# A minibinder against an HTH hxlR-type domain-containing protein

Target, an HTH hxlR-type domain-containing protein from Actinomycetes: MSQDSGPTNLGGPRVCPIADALTVVGERWSLLVLRELDFGVHRFSDIQVNTGAPRETLALRLKRLEDAGLIERRQYSARPPRAEYHLTESGRDIAPVLAALRRWGERHVAPVG

Starting binder, 75 residues: QYPSFLTENVKEAFQWLERAKKTSPKEYLESLADLLELLEEEIRDAERAGDESLRRKVARYYRRYAREYARQARQ

The two are predicted to dock like this:
């Protein structure tokens, strides 16, 4: 059991693995980027179109996810140099989280009136 | 150094261009061609996304380096 299961405030914000995970995947569009990669969409411009993320923001999210080890750039052309983004083994472990979030959204945030 | 609106692929092409300039005129010209190909792709991607501001910014870079390519090709 982690320390985050207790009810007691420890002199500041609760420390827990969910809070830790959110420093990596909790920024706007980060989980949607991971969803796109899980769907097999690997090119920057295609990820941008499918997520709607502003271009500069998407670049920052991809860098953050790469630094955290969830994604990597893989070169598929040398001349000109072209690389695309792929999930790492660690990154692929997000799939159950995405599935749970999708199910929760379907049940609780459905856009149909 | 490079504008944030450029993709990592284009930024890498600029890095190769800088190295190629110090290596030989042939490699510099080839690296300019590589850069231009990627910039053309970025222009088309911006058009597909309907991002006219981005398209114009990238097109300015394309024209600048297309002129440089032509200048070097005359050497």
């Amino acid at each position: 059991m982690s320390q985050d299961s207790g009810p007691t405030n420890l002199g500041g914000p609760r420390v827990c693995p969910i809070a830790d995970a959110l420093t990596v995947v909790g920024e706007r569009w980060s989980l949607l980027v991971l969803r796109e990669l899980d769907f097999g969409v690997h090119r920057f411009s295609d990820i941008q179109v499918n997520t709607g993320a502003p271009r500069e923001t998407l670049a920052l999210r991809l860098k953050r996810l790469e630094d955290a080890g969830l994604i990597e750039r893989r070169q598929y052309s040398a001349r000109p140099p072209r690389a695309e983004y792929h999930l790492t083994e660690s990154g692929r472990d997000i799939a159950p989280v995405l599935a749970a979030l999708r199910r929760w959204g379907e049940r609780h945030v459905a856009p149909v009136g | 150094q490079y504008p944030s609106f450029l993709t990592e692929n284009v930024k890498e092409a600029f890095q190769w261009l800088e190295r190629a300039k110090k290596t030989s005129p042939k490699e510099y010209l080839e690296s300019l061609a590589d850069l231009l190909e990627l910039l053309e792709e970025e222009i088309r991607d911006a058009e597909r996304a309907g991002d006219e501001s981005l398209r114009r910014k990238v097109a300015r870079y394309y024209r600048r380096y297309a002129r440089e390519y032509a200048r070097q090709a005359r050497q």

The target site combined a helical region, including Phe44, Ser45, Asp46, Gln48, Val49 and Arg55, with strands carrying Arg73 and Arg82 and a loop bearing Arg79, Pro80 and Pro81. The binder faced it mainly through its N-terminal loop and first two helices.

Every structure and binding outcome described here was computed, not measured. Each trial was compared with the template, the best design up to that point.

## Trial 1: p.Glu8Gln/p.Asn9Asp/p.Glu41Asp/p.Ala49Leu

The mutations p.Glu8Gln/p.Asn9Asp/p.Glu41Asp/p.Ala49Leu left predicted binding about the same and were not kept. In helix 1, Gln8 still rested against target Arg73, while Asp9 replaced a hydrogen bond to that arginine with a salt bridge. In helix 2, Asp41 preserved the bridge to target Arg82, and Leu49 reached target Gln48 and Val49. The added contacts brought no net advantage.

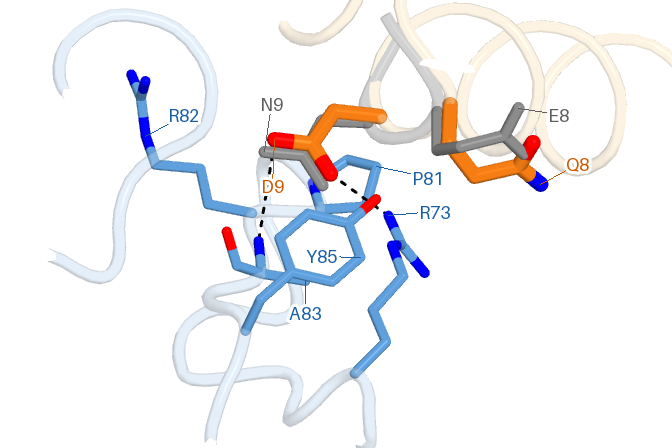
Mutations p.Asn9Asp/p.Glu8Gln, with old side chains gray, new ones orange, and target Arg73, Pro81, Arg82, Ala83 and Tyr85 blue. Only one of the repeated predictions is pictured each time, with dashes for its possible hydrogen bonds; some don't hold up in repeat predictions, and the text doesn't count them.

## Trial 2: p.Glu41Asp/p.Ala49Val

The p.Glu41Asp/p.Ala49Val variant ranked better and became the template. The shorter Asp41 still paired with target Arg82, and the new valine brushed target Ser45, Gln48 and Val49, whereas alanine had grazed only the last. Packing against target Pro81 was lost elsewhere, so the contacts did not readily explain the gain.

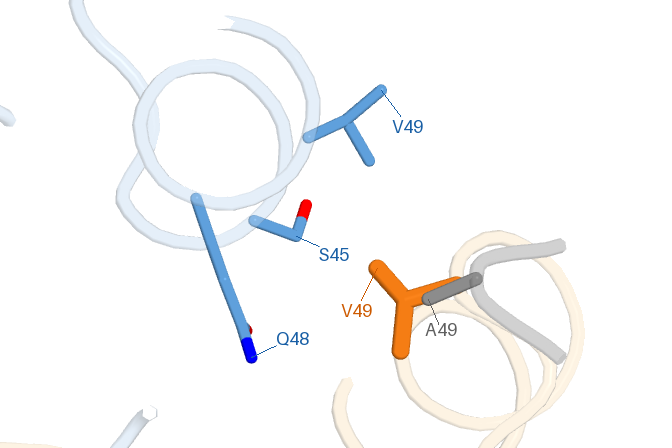
Binder p.Ala49Val beside target Ser45, Gln48 and Val49.

## Trial 3: p.Arg48Asn/p.Leu54Glu

Predicted binding was far weaker with p.Arg48Asn/p.Leu54Glu. Binder Arg48 in helix 2 had formed a salt bridge with target Asp46, and Leu54 in helix 3 had lain against target Arg55. Neither replacement held a lasting contact, suggesting that the charge pair, the nonpolar packing or both mattered.

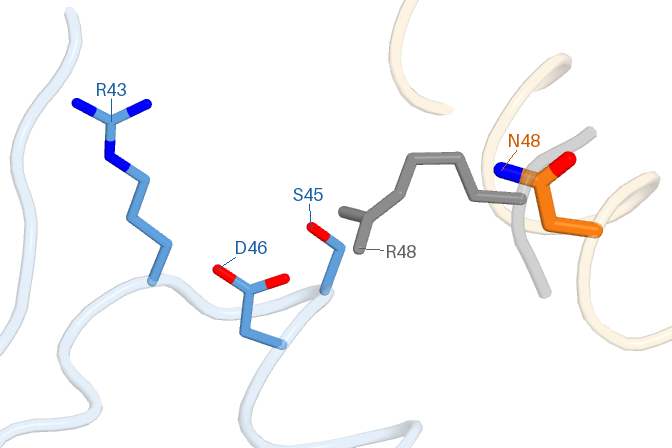
Binder p.Arg48Asn near target Arg43, Ser45 and Asp46.

## Trial 4: p.Phe5Trp/p.Glu8Asn

The pair p.Phe5Trp/p.Glu8Asn was predicted to weaken binding. In the binder's N-terminal loop, Trp5 retained the backbone hydrogen bond to target Arg55. Asn8 stayed against target Arg73 and added a hydrogen bond to target Tyr85. These contacts left the decline unexplained.

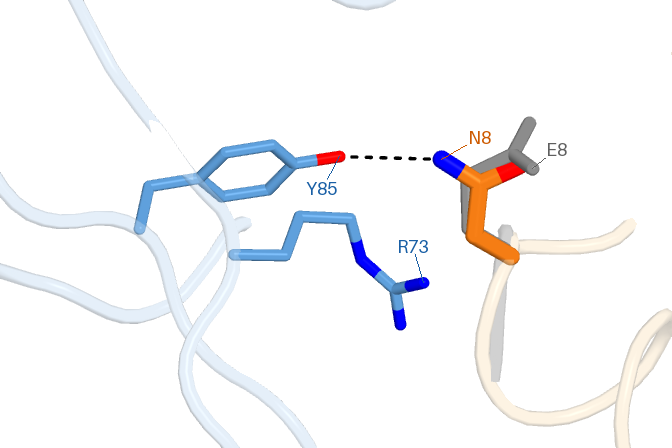
Binder p.Glu8Asn with target Arg73 and Tyr85.

## Trial 5: p.Asn9Ala/p.Glu12Asp/p.Glu30Arg/p.Glu37Asn

With p.Asn9Ala/p.Glu12Asp/p.Glu30Arg/p.Glu37Asn, the design ranked far worse and could not be placed reliably. Binder Asn9 had hydrogen-bonded to target Arg73 and the Ala83 backbone, while Glu12, Glu30 and Glu37 had paired with target Arg73, Arg79 and Arg82, respectively. Removing polar groups and reversing a charge probably suited this basic surface poorly.

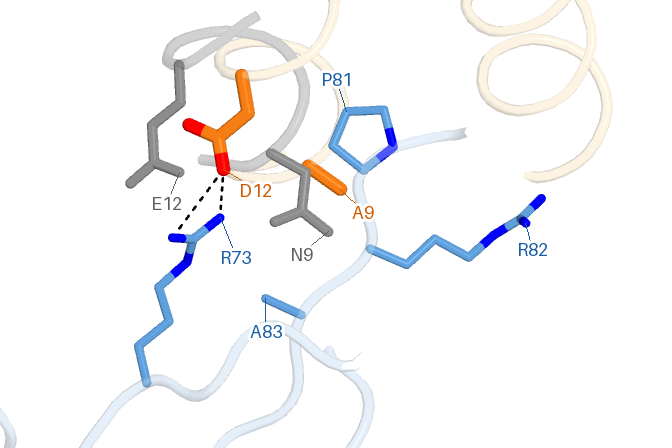
Binder p.Asn9Ala/p.Glu12Asp with target Arg73, Pro81, Arg82 and Ala83.

## Trial 6: p.Glu12Pro/p.Asp45Ala

The combination p.Glu12Pro/p.Asp45Ala was predicted to be severely damaging. Binder Pro12 gave up the salt bridge to target Arg73, and Ala45 in helix 2 lost the hydrogen bond to target Ser45. Proline, which lacks a backbone amide hydrogen, may also have disturbed helix 1.

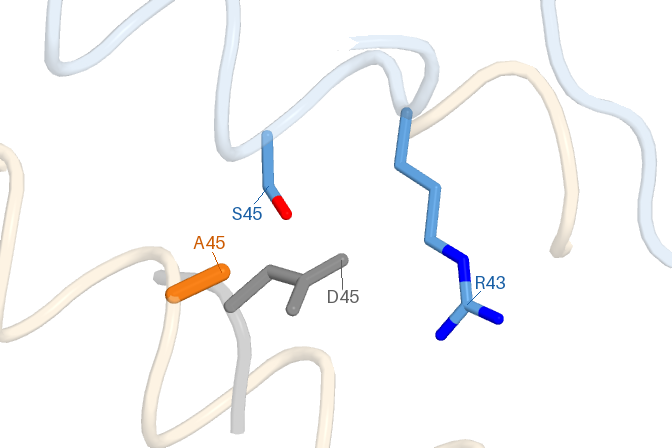
Binder p.Asp45Ala beside target Arg43 and Ser45.

## Trial 7: p.Glu12His/p.Leu38Phe

Predicted binding was stronger with p.Glu12His/p.Leu38Phe, and both mutations entered the template. Binder His12 met target Arg73 through a hydrogen bond instead of a salt bridge. Phe38 in helix 2 lay against target Pro80 and Arg82 as leucine had, and an aromatic face can suit both proline rings and arginine.

Elsewhere, binder Ala13 and Trp16 settled onto the target loop, while Glu8 and Asn9 lost contacts with target Arg73. Better loop packing may have outweighed those losses, though neither mutation was tested alone.

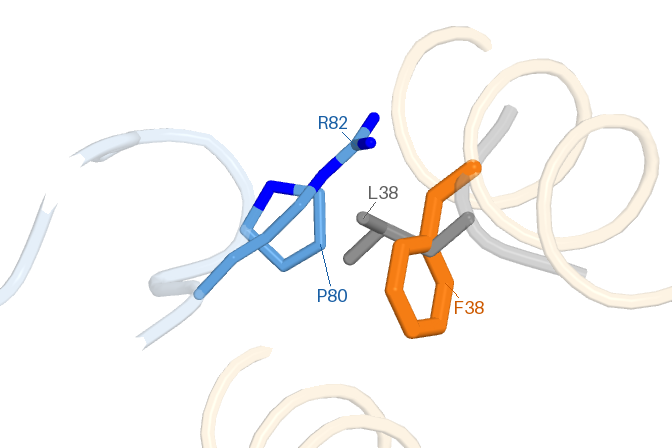
Binder p.Leu38Phe with target Pro80 and Arg82, the old binder superimposed on the new pose.

## Trial 8: p.Phe5Tyr/p.Val49Ala

The p.Phe5Tyr/p.Val49Ala variant ranked far worse, with no dependable binding arrangement. In the template, binder Val49 now sat firmly against target Ser45, Gln48 and Val49, a patch alanine would probably cover less well. Tyrosine added a hydroxyl to the residue whose backbone bound target Arg55, and could also have contributed.

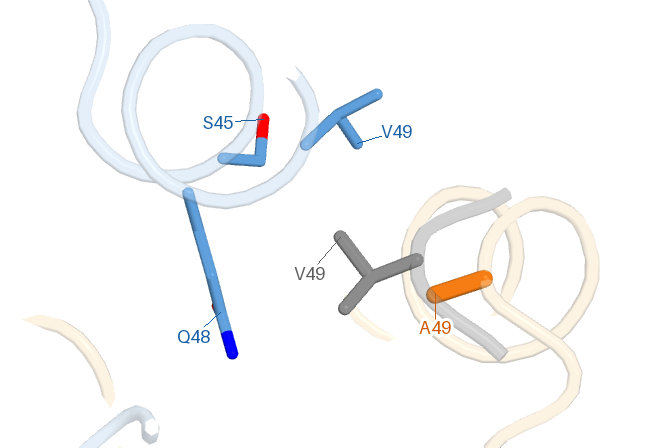
Binder p.Val49Ala overlaid on the template pose, with target Ser45, Gln48 and Val49.

## Trial 9: p.Ser31Gly/p.Val49Ala

Together, p.Ser31Gly/p.Val49Ala were predicted to weaken binding greatly, leaving the binder's position uncertain. Glycine removed the hydroxyl of Ser31, which had hydrogen-bonded to target Arg79, and may have loosened helix 2. Another loss involving Ala49 pointed to the value of valine's packing, without isolating it.

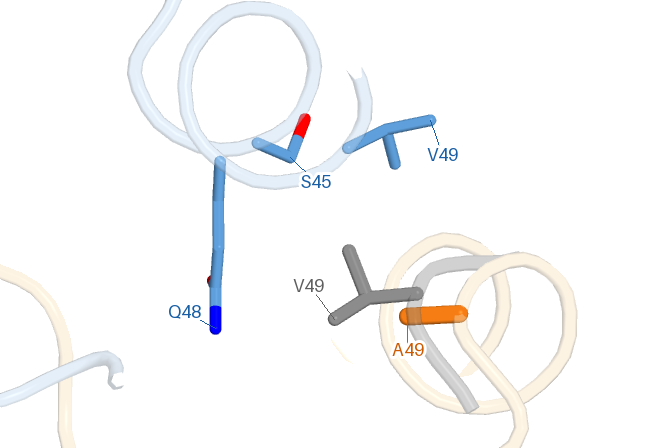
Target Ser45, Gln48 and Val49 around binder p.Val49Ala, overlaid on the template pose.

## Trial 10: p.Phe38Met/p.Asp45Met

Predicted binding was much weaker for p.Phe38Met/p.Asp45Met, and no trustworthy complex emerged. Flexible methionines replaced the ring against target Pro80 and Arg82 and the small polar group beside target Ser45. Either could have spoiled the fit of helix 2.

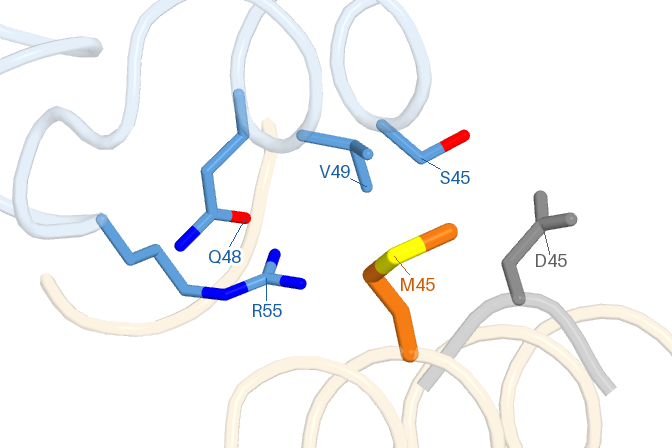
Binder p.Asp45Met with target Ser45, Gln48, Val49 and Arg55.

## Trial 11: p.Phe5Tyr/p.Trp16Tyr

The aromatic exchanges p.Phe5Tyr/p.Trp16Tyr ranked far worse. Binder Tyr5 kept the backbone bond to target Arg55. Tyr16 in helix 1 still covered target Arg79, Pro80 and Pro81 and gained a hydrogen bond to Arg79, while binder Ser31 lost its own. Such modest changes hardly explained the size of the drop; the smaller ring at 16 or the hydroxyl at 5 may have mattered.

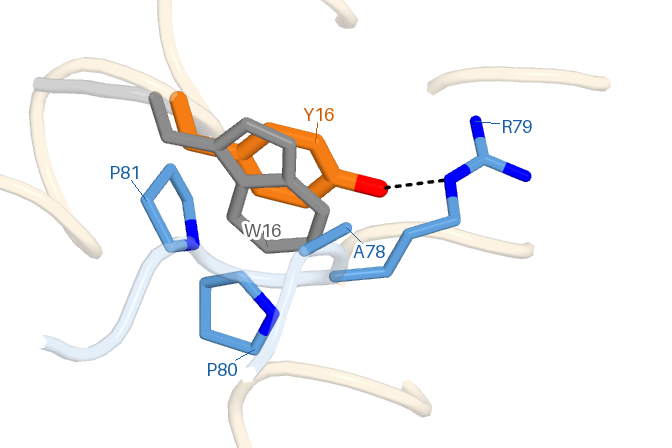
Binder p.Trp16Tyr with target Ala78, Arg79, Pro80 and Pro81.

## Trial 12: p.Ala13Arg/p.Glu30Asp

Introducing p.Ala13Arg/p.Glu30Asp was predicted to be highly damaging, and the docking became unreliable. Binder Ala13 had nestled against target Pro80, whereas Glu30 only grazed target Arg79. A long, positive side chain beside this arginine-bearing loop seemed the likelier problem.

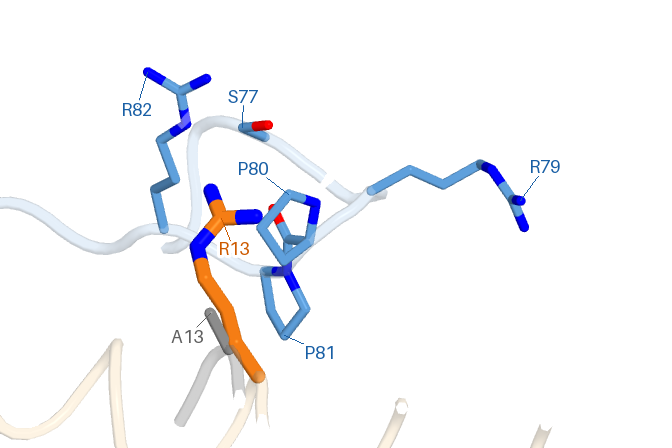
Binder p.Ala13Arg overlaid on the template pose, with target Ser77 and Arg79 through Arg82.

## Trial 13: p.Asp34Glu/p.Phe38Asp

The design carrying p.Asp34Glu/p.Phe38Asp ranked much worse and lacked a well-defined placement. Binder Glu34 lengthened an acid that had paired with target Arg79, and Asp38 removed the ring against target Pro80 and Arg82. Despite the nearby arginines, a carboxylate was probably a poor substitute for nonpolar packing.

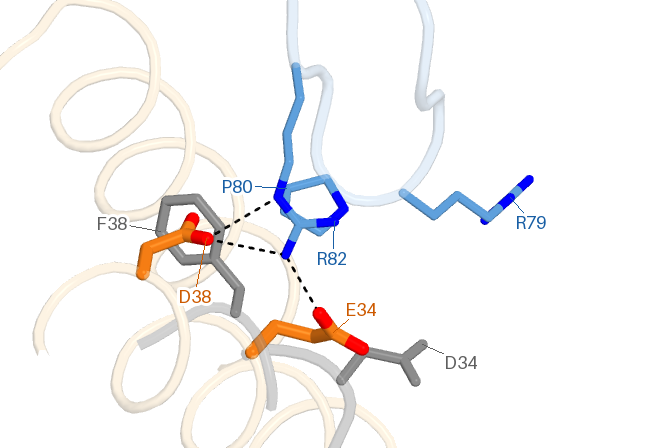
Binder p.Asp34Glu/p.Phe38Asp with target Arg79, Pro80 and Arg82.

## Trial 14: p.Phe5Trp/p.Glu27Asp/p.Ser31Leu/p.Asp34Glu

The set p.Phe5Trp/p.Glu27Asp/p.Ser31Leu/p.Asp34Glu was predicted to weaken binding sharply. Along helix 2, the shorter Asp27 lost its salt bridge to target Arg79, and Leu31 lost the hydrogen bond to the same residue. The binder shifted, although Glu34 still paired with Arg79 and the Trp5 backbone still bound target Arg55. Reach and polarity around Arg79 appeared to matter.

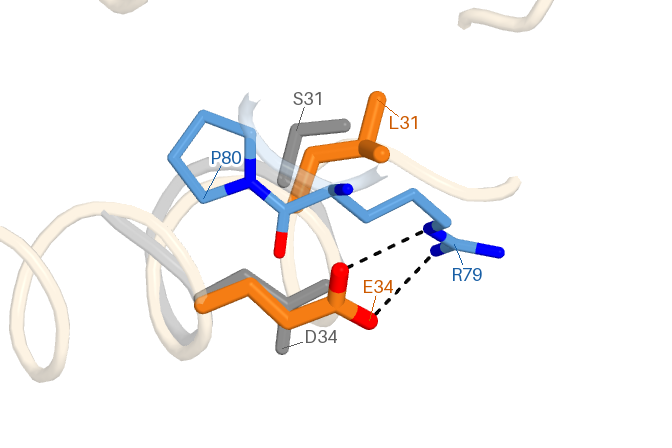
Binder p.Asp34Glu/p.Ser31Leu beside target Arg79 and Pro80.

## Trial 15: p.Glu27Leu/p.Asp51Tyr

With p.Glu27Leu/p.Asp51Tyr, predicted binding was far weaker and the complex uncertain. Binder Glu27 had formed a salt bridge with target Arg79, as had Asp51, in the loop after helix 2, with target Arg55. The uncharged replacements presumably gave up anchors on opposite sides of the site.

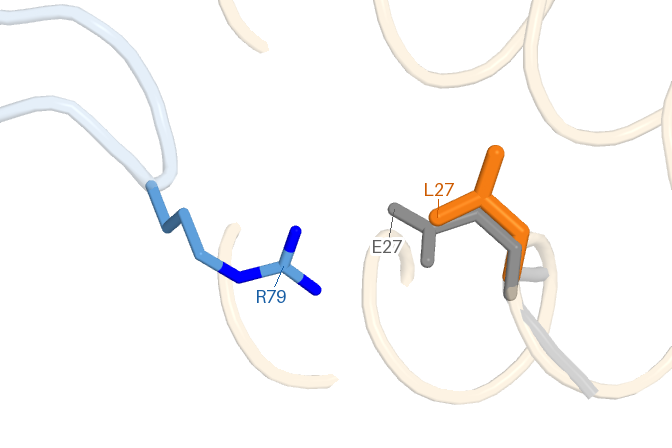
Binder p.Glu27Leu overlaid on the template pose, with target Arg79.

## Trial 16: p.Ser4Arg/p.Phe5Ile/p.Ala13Ile/p.Phe38Asp

The variant p.Ser4Arg/p.Phe5Ile/p.Ala13Ile/p.Phe38Asp ranked far worse and found no convincing orientation. Binder Arg4 added positive charge where serine had skimmed target Arg55, and Ile5 removed the adjacent ring. Ile13 may have crowded target Pro80, while Asp38 again put charge at a packing position. Their effects could not be separated.

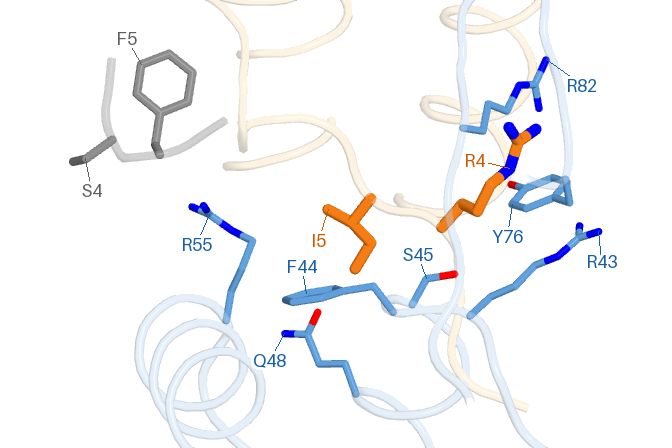
Binder p.Phe5Ile/p.Ser4Arg overlaid on the template pose, with target residues including Phe44 and Arg55.

## Trial 17: p.Pro3Asp/p.Leu6Phe/p.Glu8Gln/p.His12Glu

The mutations p.Pro3Asp/p.Leu6Phe/p.Glu8Gln/p.His12Glu were predicted to be advantageous and were kept. Around target Arg73, binder Glu12 restored the salt bridge, Gln8 made contact where glutamate no longer did, and Asn9 regained its hydrogen bond. Like their predecessors, Asp3 had no persistent partner and Phe6 only brushed target Arg55, but nearby Thr7 now leaned on target Phe44 and Arg55. Either the polar network or the loop packing could have supplied the gain.

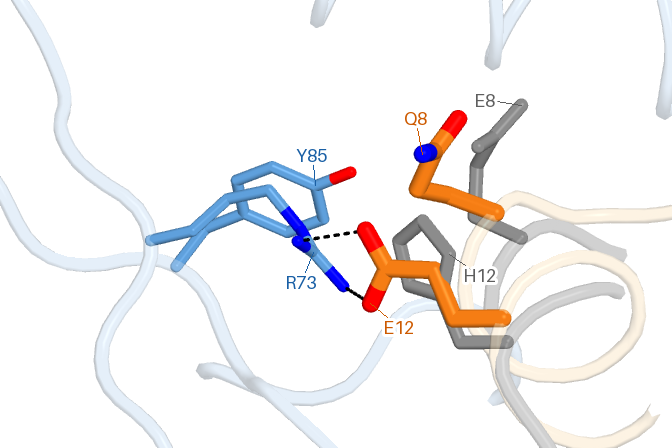
Binder p.His12Glu/p.Glu8Gln with target Arg73 and Tyr85.

## The final design and the target's preferences

The best design came from trial 17: QYDSFFTQNVKEAFQWLERAKKTSPKEYLESLADLLEFLEDEIRDAERVGDESLRRKVARYYRRYAREYARQARQ

It carried p.Pro3Asp/p.Leu6Phe/p.Glu8Gln/p.Leu38Phe/p.Glu41Asp/p.Ala49Val, ranked far better than the starting binder and had a confidently predicted interface.

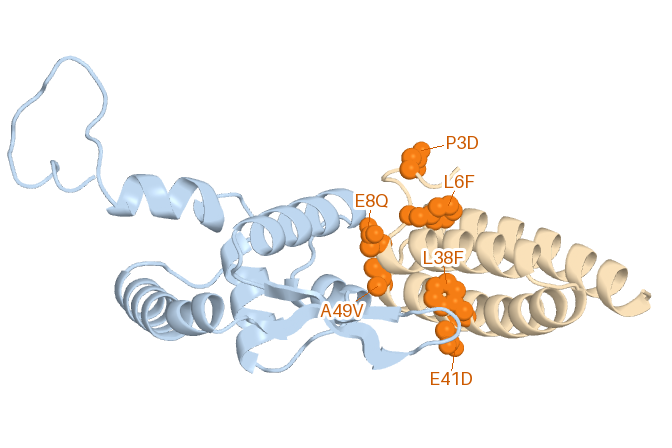
The final complex, with the target pale blue, the binder pale orange and side chains differing from the start as orange spheres.

The predictions favored acidic and polar partners for the target's arginines: binder Asn9 and Glu12 for Arg73; Glu27, Ser31 and Asp34 for Arg79; Asp41 for Arg82; and Asp51 for Arg55. Over the target's proline loop, they favored aromatic Trp16 and Phe38 with a small Ala13. Against the target's helical region, the preferred binder offered polar Asp45, positive Arg48 and nonpolar Phe5, Val49 and Leu54.

Because mutations were always combined, individual preferences remained inferences. Changes to avoid, by these predictions, included an acid at binder position 38, bulk at 13, proline at 12, a return to alanine at 49, replacement of Phe5 and removal of the polar groups around target Arg79.